# A nanobody against a DUF1844 domain-containing protein

The target is a DUF1844 domain-containing protein from an unclassified Spirochaetota bacterium; the sequence may cover just one domain.

Target sequence: MNRIGFNFVSYIMLLYQSGLIALGRIPNPLSTEVDLDIEETKSILDLLEMLKEKTAGNLDDEEIRTLDMVSETLRNGYIEELSKAATENKDRSSNEIDEGDEFEVH

Starting nanobody (VHH): QVQLQESGGGLVQPGGSLRLSCIASGRTDGIFATGWFRQVPGKERTFVSGIGGVFGPTYYVNSVKGRFTISRDRAKNTVYLQMNSLKPEDTAVYYCAAYDFLLQEFYWGQGTQVTVSS

Predicted structure:
Amino acid sequence: MNRIGFNFVSYIMLLYQSGLIALGRIPNPLSTEVDLDIEETKSILDLLEMLKEKTAGNLDDEEIRTLDMVSETLRNGYIEELSKAATENKDRSSNEIDEGDEFEVH
Amino acid sequence: QVQLQESGGGLVQPGGSLRLSCIASGRTDGIFATGWFRQVPGKERTFVSGIGGVFGPTYYVNSVKGRFTISRDRAKNTVYLQMNSLKPEDTAVYYCAAYDFLLQEFYWGQGTQVTVSS
Repeated sequence: MNRIGFNFVSYIMLLYQSGLIALGRIPNPLSTEVDLDIEETKSILDLLEMLKEKTAGNLDDEEIRTLDMVSETLRNGYIEELSKAATENKDRSSNEIDEGDEFEVH
Repeated sequence: QVQLQESGGGLVQPGGSLRLSCIASGRTDGIFATGWFRQVPGKERTFVSGIGGVFGPTYYVNSVKGRFTISRDRAKNTVYLQMNSLKPEDTAVYYCAAYDFLLQEFYWGQGTQVTVSS
């Protein structure tokens, strides 16, 4: 009886592929569409962060490097896509939002 | 090495419902994106719905949104397609497909016929 074995590194690489699909960097293998799904990307990032917390102290060097690399790459892509959305929405908006408010809130 | 078996097809009146099941066997302890495709004779197979391998985000072709619901029971290695408000244009052979992210391979079932006719 043969079973497909997973190790931590291969599992993190599956999450990486899923994140790249959600970021619209590679096509969805079923639909063949390339679409940005910012909410799914966020969910994958949250999962990676939870894994980092739950596995702290229990990973070897390769596992740590893989988790860190995948997390950072996907986070940077997420931030990039959020920045693009914000830039596209930026009209001239106001300035007097009263940055004075920032003085008050502190 | 993964085998997929569809069931639940049949003849139904317009407006009716069917639930398709896709049971996986063999090497089922991987992570797969799983979904449904359909094919009308003389045309290519087209995507209907999918569920993601890690989380379960669901995806639908526009013509079935709101009418079809995909779901998964990992303990039973089964993916379901609940098909409500069926229309004659939903008539097709429905195939289950699984994509193994690790091996980058597709696996296909044999198909189950759905016929929507008054």

Residues are numbered sequentially along each chain, not by an antibody scheme. All structures here are modelled, and every binding outcome is a prediction drawn from them, not a measurement.

The site spans two helical stretches of the target, Ser10 to Ile21 and Glu40 to Leu47, and loop segments around Phe6 and Pro29. The starting binder meets it with mostly hydrophobic side chains from all three CDRs, plus framework residues Phe37 and Phe47.

## Trial 1: Q104S

Here Q104S keeps predicted binding about steady. The binder's Gln104, in CDR3, only grazes the target's Gln17, and serine makes no lasting contact. The binder's Phe106 also loses its packing on the target's Pro29. Neither loss appears costly, and the starting design stays.

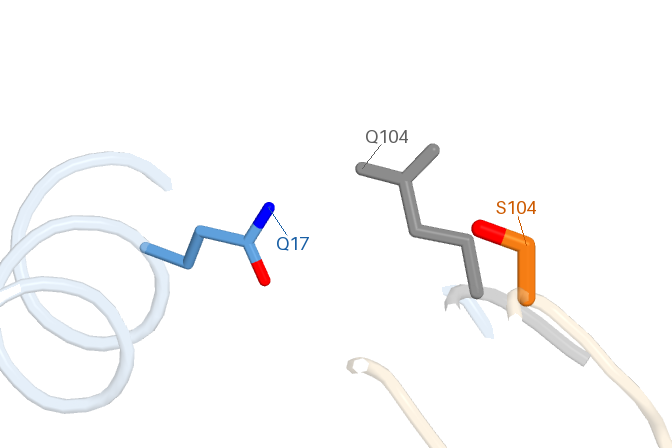
Q104S beside the target's Gln17, with the old side chain gray, the new one orange and target residues blue. Each close-up shows one of several predicted models, with close polar atoms joined by dashes; some don't hold up in repeat predictions, and the text doesn't count them.

## Trial 2: Y59G

The predicted effect of Y59G on binding is unfavorable. The binder's Tyr59, in CDR2, just brushes the target's Asn28, yet with glycine the complex cannot be modelled confidently. So light a contact hardly explains this; the ring may also support the binder's own surface. Tyr59 is kept.

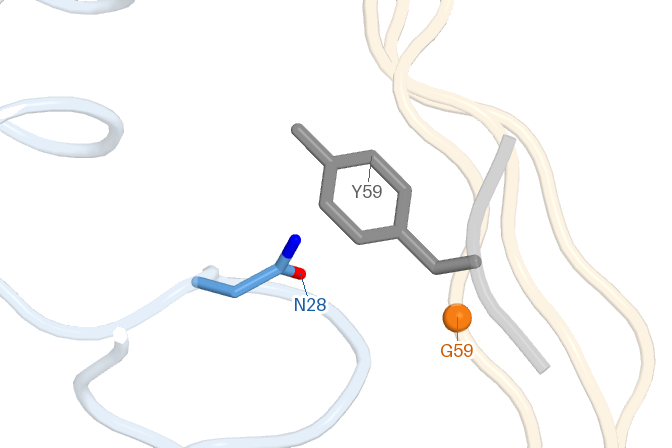
Y59G with the target's Asn28.

## Trial 3: I31V

I31V on the binder leaves predicted binding roughly level with the best design so far. In CDR1, Ile31 rests against the target's Tyr11 and Leu14. Valine, one carbon smaller, keeps only Leu14, suggesting that the reach to Tyr11 adds little. The mutation is not carried forward.

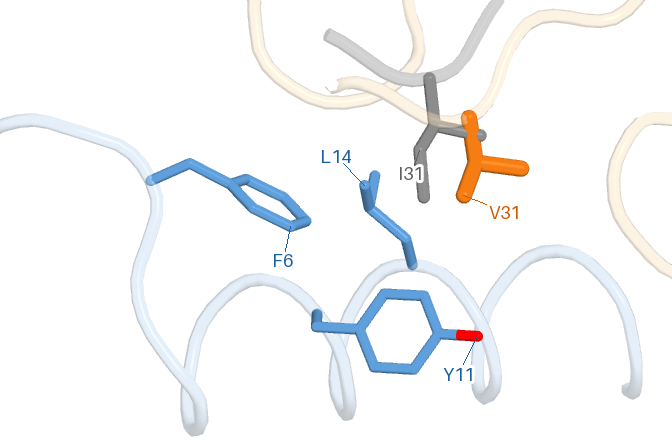
I31V with the target's Phe6, Tyr11 and Leu14.

## Trial 4: F106D

Consider F106D: it is predicted to hurt binding badly. The binder's Phe106, in CDR3, covers the target's Pro29 and Leu30, and the aspartate variant has no reliable placement. A small, charged group is probably a poor partner for these nonpolar side chains, since burying it sheds water without supplying a countercharge. Phe106 stays.

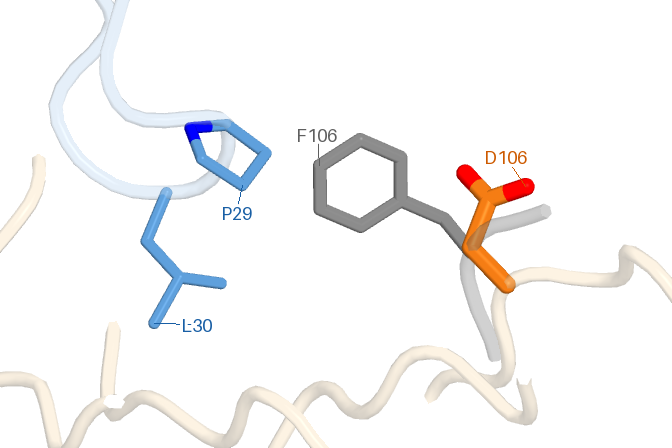
F106D laid onto the earlier design's pose, with the target's Pro29 and Leu30.

## Trial 5: Y59P

Here Y59P lowers predicted binding. The binder again gives up the ring that brushes the target's Asn28, and its position becomes uncertain. Proline restricts the backbone while glycine loosens it, so their similar outcomes suggest that the missing tyrosine is the common cause. The mutation is dropped.

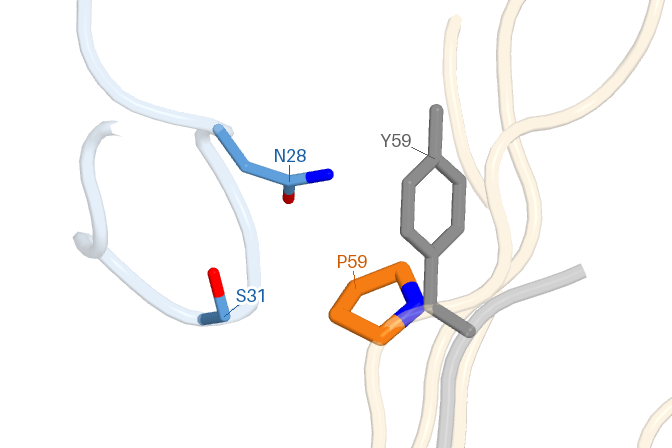
Y59P with the target's Asn28 and Ser31.

## Trial 6: D29F + F106S

The predicted effect of D29F + F106S on binding is unfavorable. In the binder's CDR1, Asp29 has only a glancing contact with the target's Phe6, while in CDR3, serine replaces the ring lying on the target's Pro29 and Leu30. No trustworthy pose emerges. Losing that ring is a plausible cause, but the two effects cannot be separated, and neither mutation is kept.

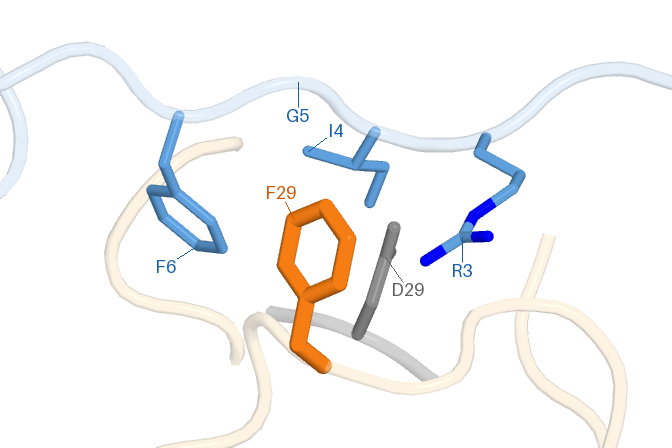
D29F laid onto the earlier design's pose, with the target's Arg3, Ile4, Gly5 and Phe6.

## Trial 7: F106V

F106V on the binder brings predicted binding down from the best design so far. Valine is hydrophobic, yet this variant also cannot be placed with confidence. The target's Pro29 and Leu30 seem to need the reach or flat face of phenylalanine, which stays. The penalty is milder than with aspartate, consistent with charge adding a further cost.

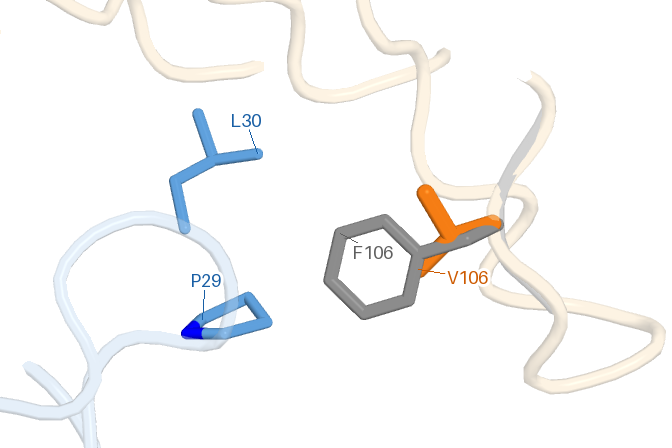
F106V laid onto the earlier design's pose, with the target's Pro29 and Leu30.

## Trial 8: Y99E

Take Y99E: it is predicted to weaken binding greatly. The binder's Tyr99, in CDR3, lies against the target's Pro29, and glutamate leaves the pose unresolved. Aromatic rings stack well on proline, and a flexible, charged side chain probably cannot replace that surface. Tyr99 is retained.

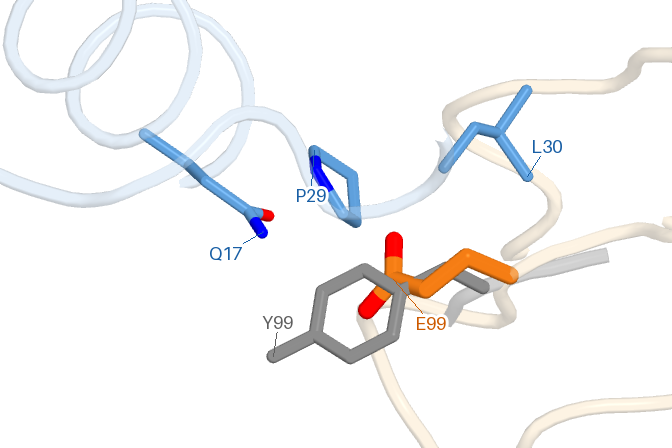
Y99E with the target's Gln17, Pro29 and Leu30.

## Trial 9: G30S

Here G30S raises predicted binding by a large margin. This CDR1 position merely trades a faint contact with the target's Phe6 for one with Leu14. The larger changes lie elsewhere: the binder's Phe32 now packs against the target's Ser18 and Ile21, and the backbone of its Val54 hydrogen-bonds to the target's Glu40. Meanwhile, the binder's Phe101 and Phe106 slip off the target's Pro29.

Serine allows fewer backbone shapes than glycine, so it may settle CDR1 into an arrangement that seats its neighbors better. This variant becomes the best design so far.

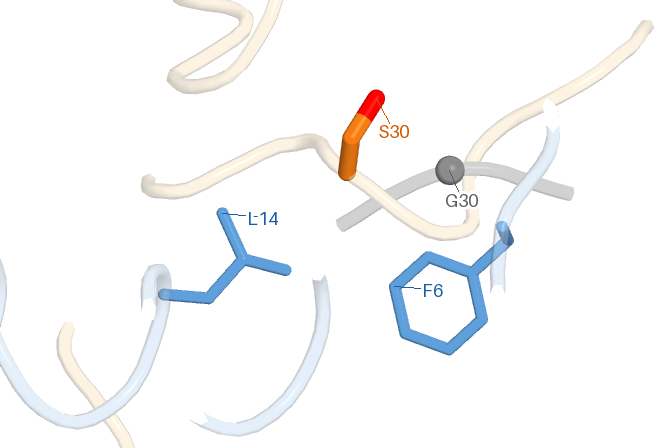
G30S with the target's Phe6 and Leu14.

## Trial 10: Y107A

The predicted effect of Y107A on binding is unfavorable. Neither tyrosine nor alanine at this CDR3 position holds a steady contact with the target, so contacts do not explain the loss. The ring may help support the binder's loop, and it is kept.

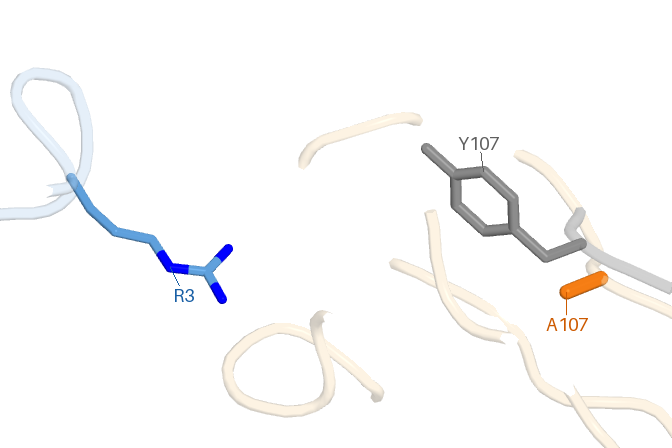
Y107A with the target's Arg3.

## Trial 11: S30I + V54W

S30I + V54W on the binder sends predicted binding far below the best design so far. In CDR1, isoleucine skims the target's Arg3, where serine skimmed Leu14. In CDR2, Val54 packs on the target's Leu15 and Ile44. Tryptophan keeps Leu15 and the backbone hydrogen bond to Glu40, loses Ile44, and adds packing on Tyr11 and a hydrogen bond to Ser18.

The binder's Phe101 regains the target's Pro29, but its Phe55 loses a backbone hydrogen bond to the target's Glu40. New contacts evidently do not guarantee a better fit. Tryptophan may crowd the helices, or isoleucine may undo serine's benefit; the pair cannot tell us which, and both are dropped.

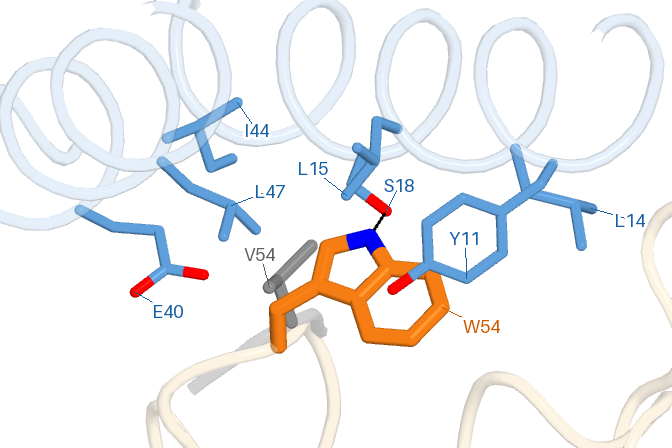
V54W among the target's Tyr11, Leu14, Leu15, Ser18, Glu40, Ile44 and Leu47.

## Trial 12: Y107W

Consider Y107W: it makes little difference to predicted binding. Like tyrosine, tryptophan at this CDR3 position has no persistent contact with the target. Set beside the alanine result, this suggests that a large aromatic serves a structural role within the binder. Tyr107 stays.

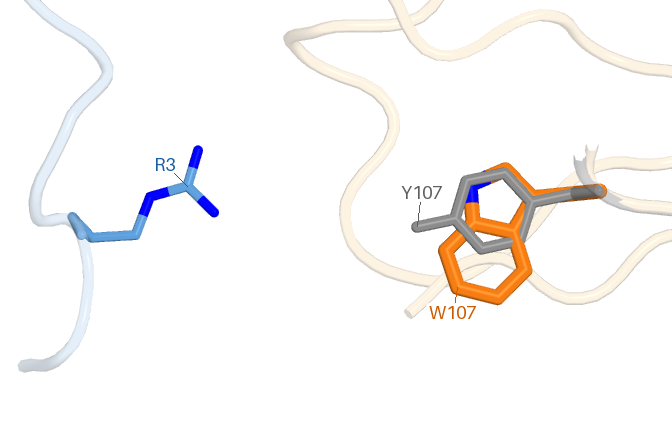
Y107W with the target's Arg3.

## Trial 13: Y99T

Here Y99T lowers predicted binding sharply. The binder loses the ring resting on the target's Pro29, and the model cannot settle on a pose. Threonine is neutral, so charge alone is unlikely to explain the glutamate result; both variants point to a need for the aromatic side chain. The mutation is discarded.

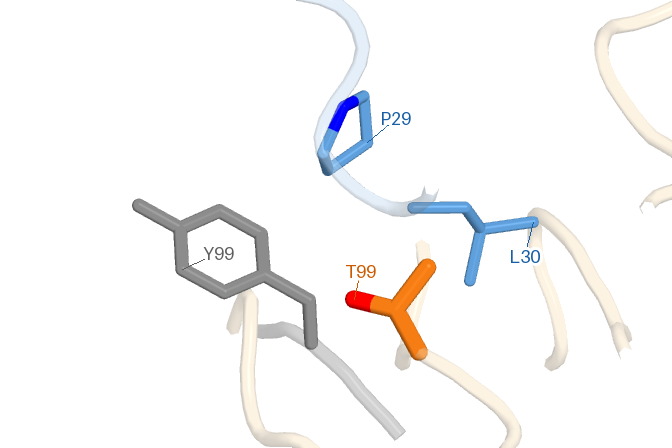
Y99T with the target's Pro29 and Leu30.

## Trial 14: F32L

The predicted effect of F32L on binding is favorable. In CDR1, Phe32 contacts the target's Ser18, Ile21 and Pro29. Leucine keeps the first two and exchanges Pro29 for Leu14 and Gln17, so its contacts all lie along one helix.

The binder's Ser30 now packs on the target's Phe6, and its Phe106 returns to the target's Pro29. The binder's Val54 loses the target's Ile44, and both it and Phe55 lose their backbone hydrogen bonds to the target's Glu40. The smaller, branched side chain probably fits the helix well enough to outweigh those losses. F32L joins G30S in the best design so far.

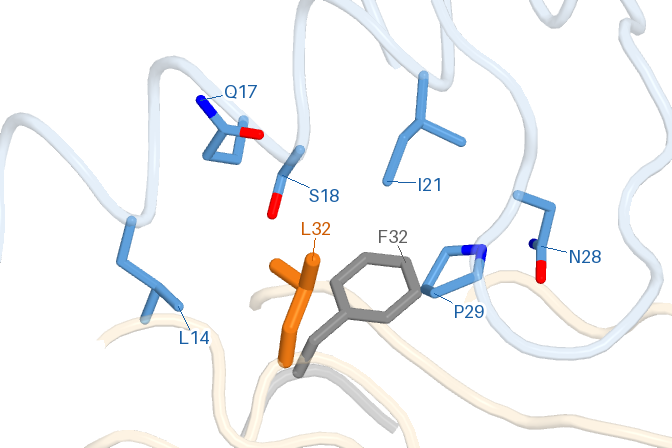
F32L among the target's Leu14, Gln17, Ser18, Ile21, Asn28 and Pro29.

## Trial 15: F55K

F55K on the binder puts predicted binding far below the best design so far. In CDR2, Phe55 lies across the target's Glu40, Ser43, Ile44 and Leu47. Lysine gives up this packing for a salt bridge with Glu39 and a backbone hydrogen bond to Glu40, while the binder's Leu32 picks up the target's Pro29. A surface charge pair, competing with water, probably cannot repay the lost hydrophobic burial. Phe55 stays.

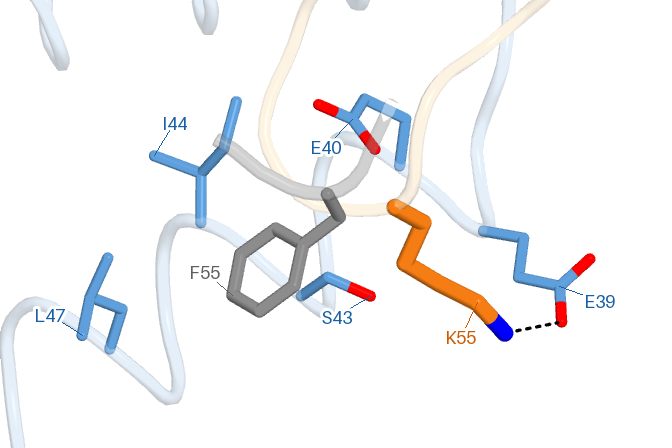
F55K with the target's Glu39, Glu40, Ser43, Ile44 and Leu47.

## Trial 16: G52K + P57V

Take G52K + P57V: the pair is predicted to help binding. Both lie in CDR2. Gly52 has no steady target contact, whereas lysine packs on the target's Ile21 and forms a salt bridge with Glu40. Valine at binder position 57 rests against Glu40, as proline did.

The binder's Tyr59 gains a hydrogen bond to the target's Asn28 and packing on Ser31. Its Leu32 loses the target's Ser18, and its Phe55 loses Glu40. Unlike F55K, this pair adds a charge without removing an aromatic ring, which may explain the difference. Neither mutation is tested alone, so the credit is shared, and both are kept.

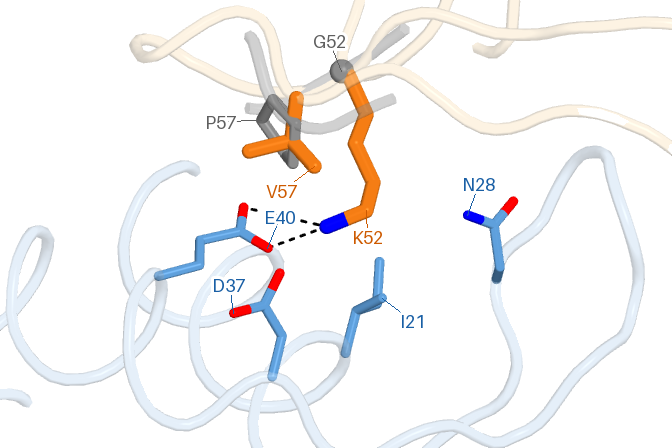
G52K + P57V with the target's Ile21, Asn28, Asp37 and Glu40.

## The resulting design

The best design overall carries G30S + F32L + G52K + P57V. It is predicted to bind far better than the start, with a confidently modelled interface.

Final sequence: QVQLQESGGGLVQPGGSLRLSCIASGRTDSILATGWFRQVPGKERTFVSGIKGVFGVTYYVNSVKGRFTISRDRAKNTVYLQMNSLKPEDTAVYYCAAYDFLLQEFYWGQGTQVTVSS

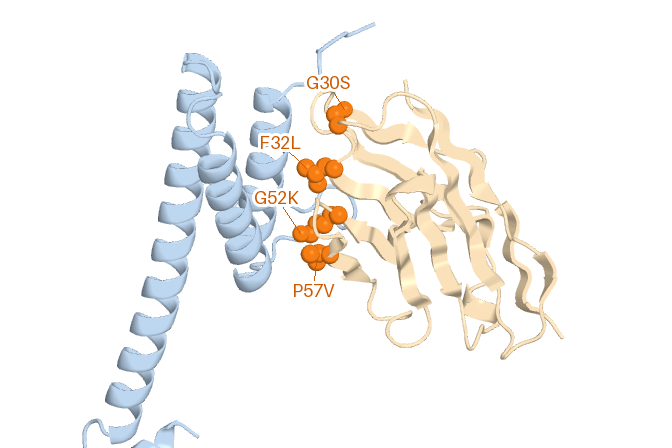
The whole final complex, with the target pale blue, the binder pale orange and side chains that differ from the start as orange spheres.

## What this target wants from a binder

The predictions favor aromatic cover for the target's Pro29–Leu30 loop, supplied by the binder's Tyr99 and Phe106 and joined by Ala33, Phe37 and Phe47, which are untested. Beside them, binder position 59 favors tyrosine, which ends up hydrogen-bonded to the target's Asn28.

Along the target's Leu14–Ile21 stretch, the models prefer leucine to phenylalanine at binder position 32, with serine rather than glycine at 30. Isoleucine or valine serves at 31. On the other helix, the target's Ile44 and Leu47 favor the binder's hydrophobic Phe55, and the target's Glu40 is well met by the binder's Lys52 and Val57 together.

The predictions argue against small or charged replacements at binder positions 99 and 106, glycine or proline at 59, lysine at 55, and the combination of Ile30 and Trp54. They also favor keeping a large aromatic at 107, even though it makes no steady contact with the target.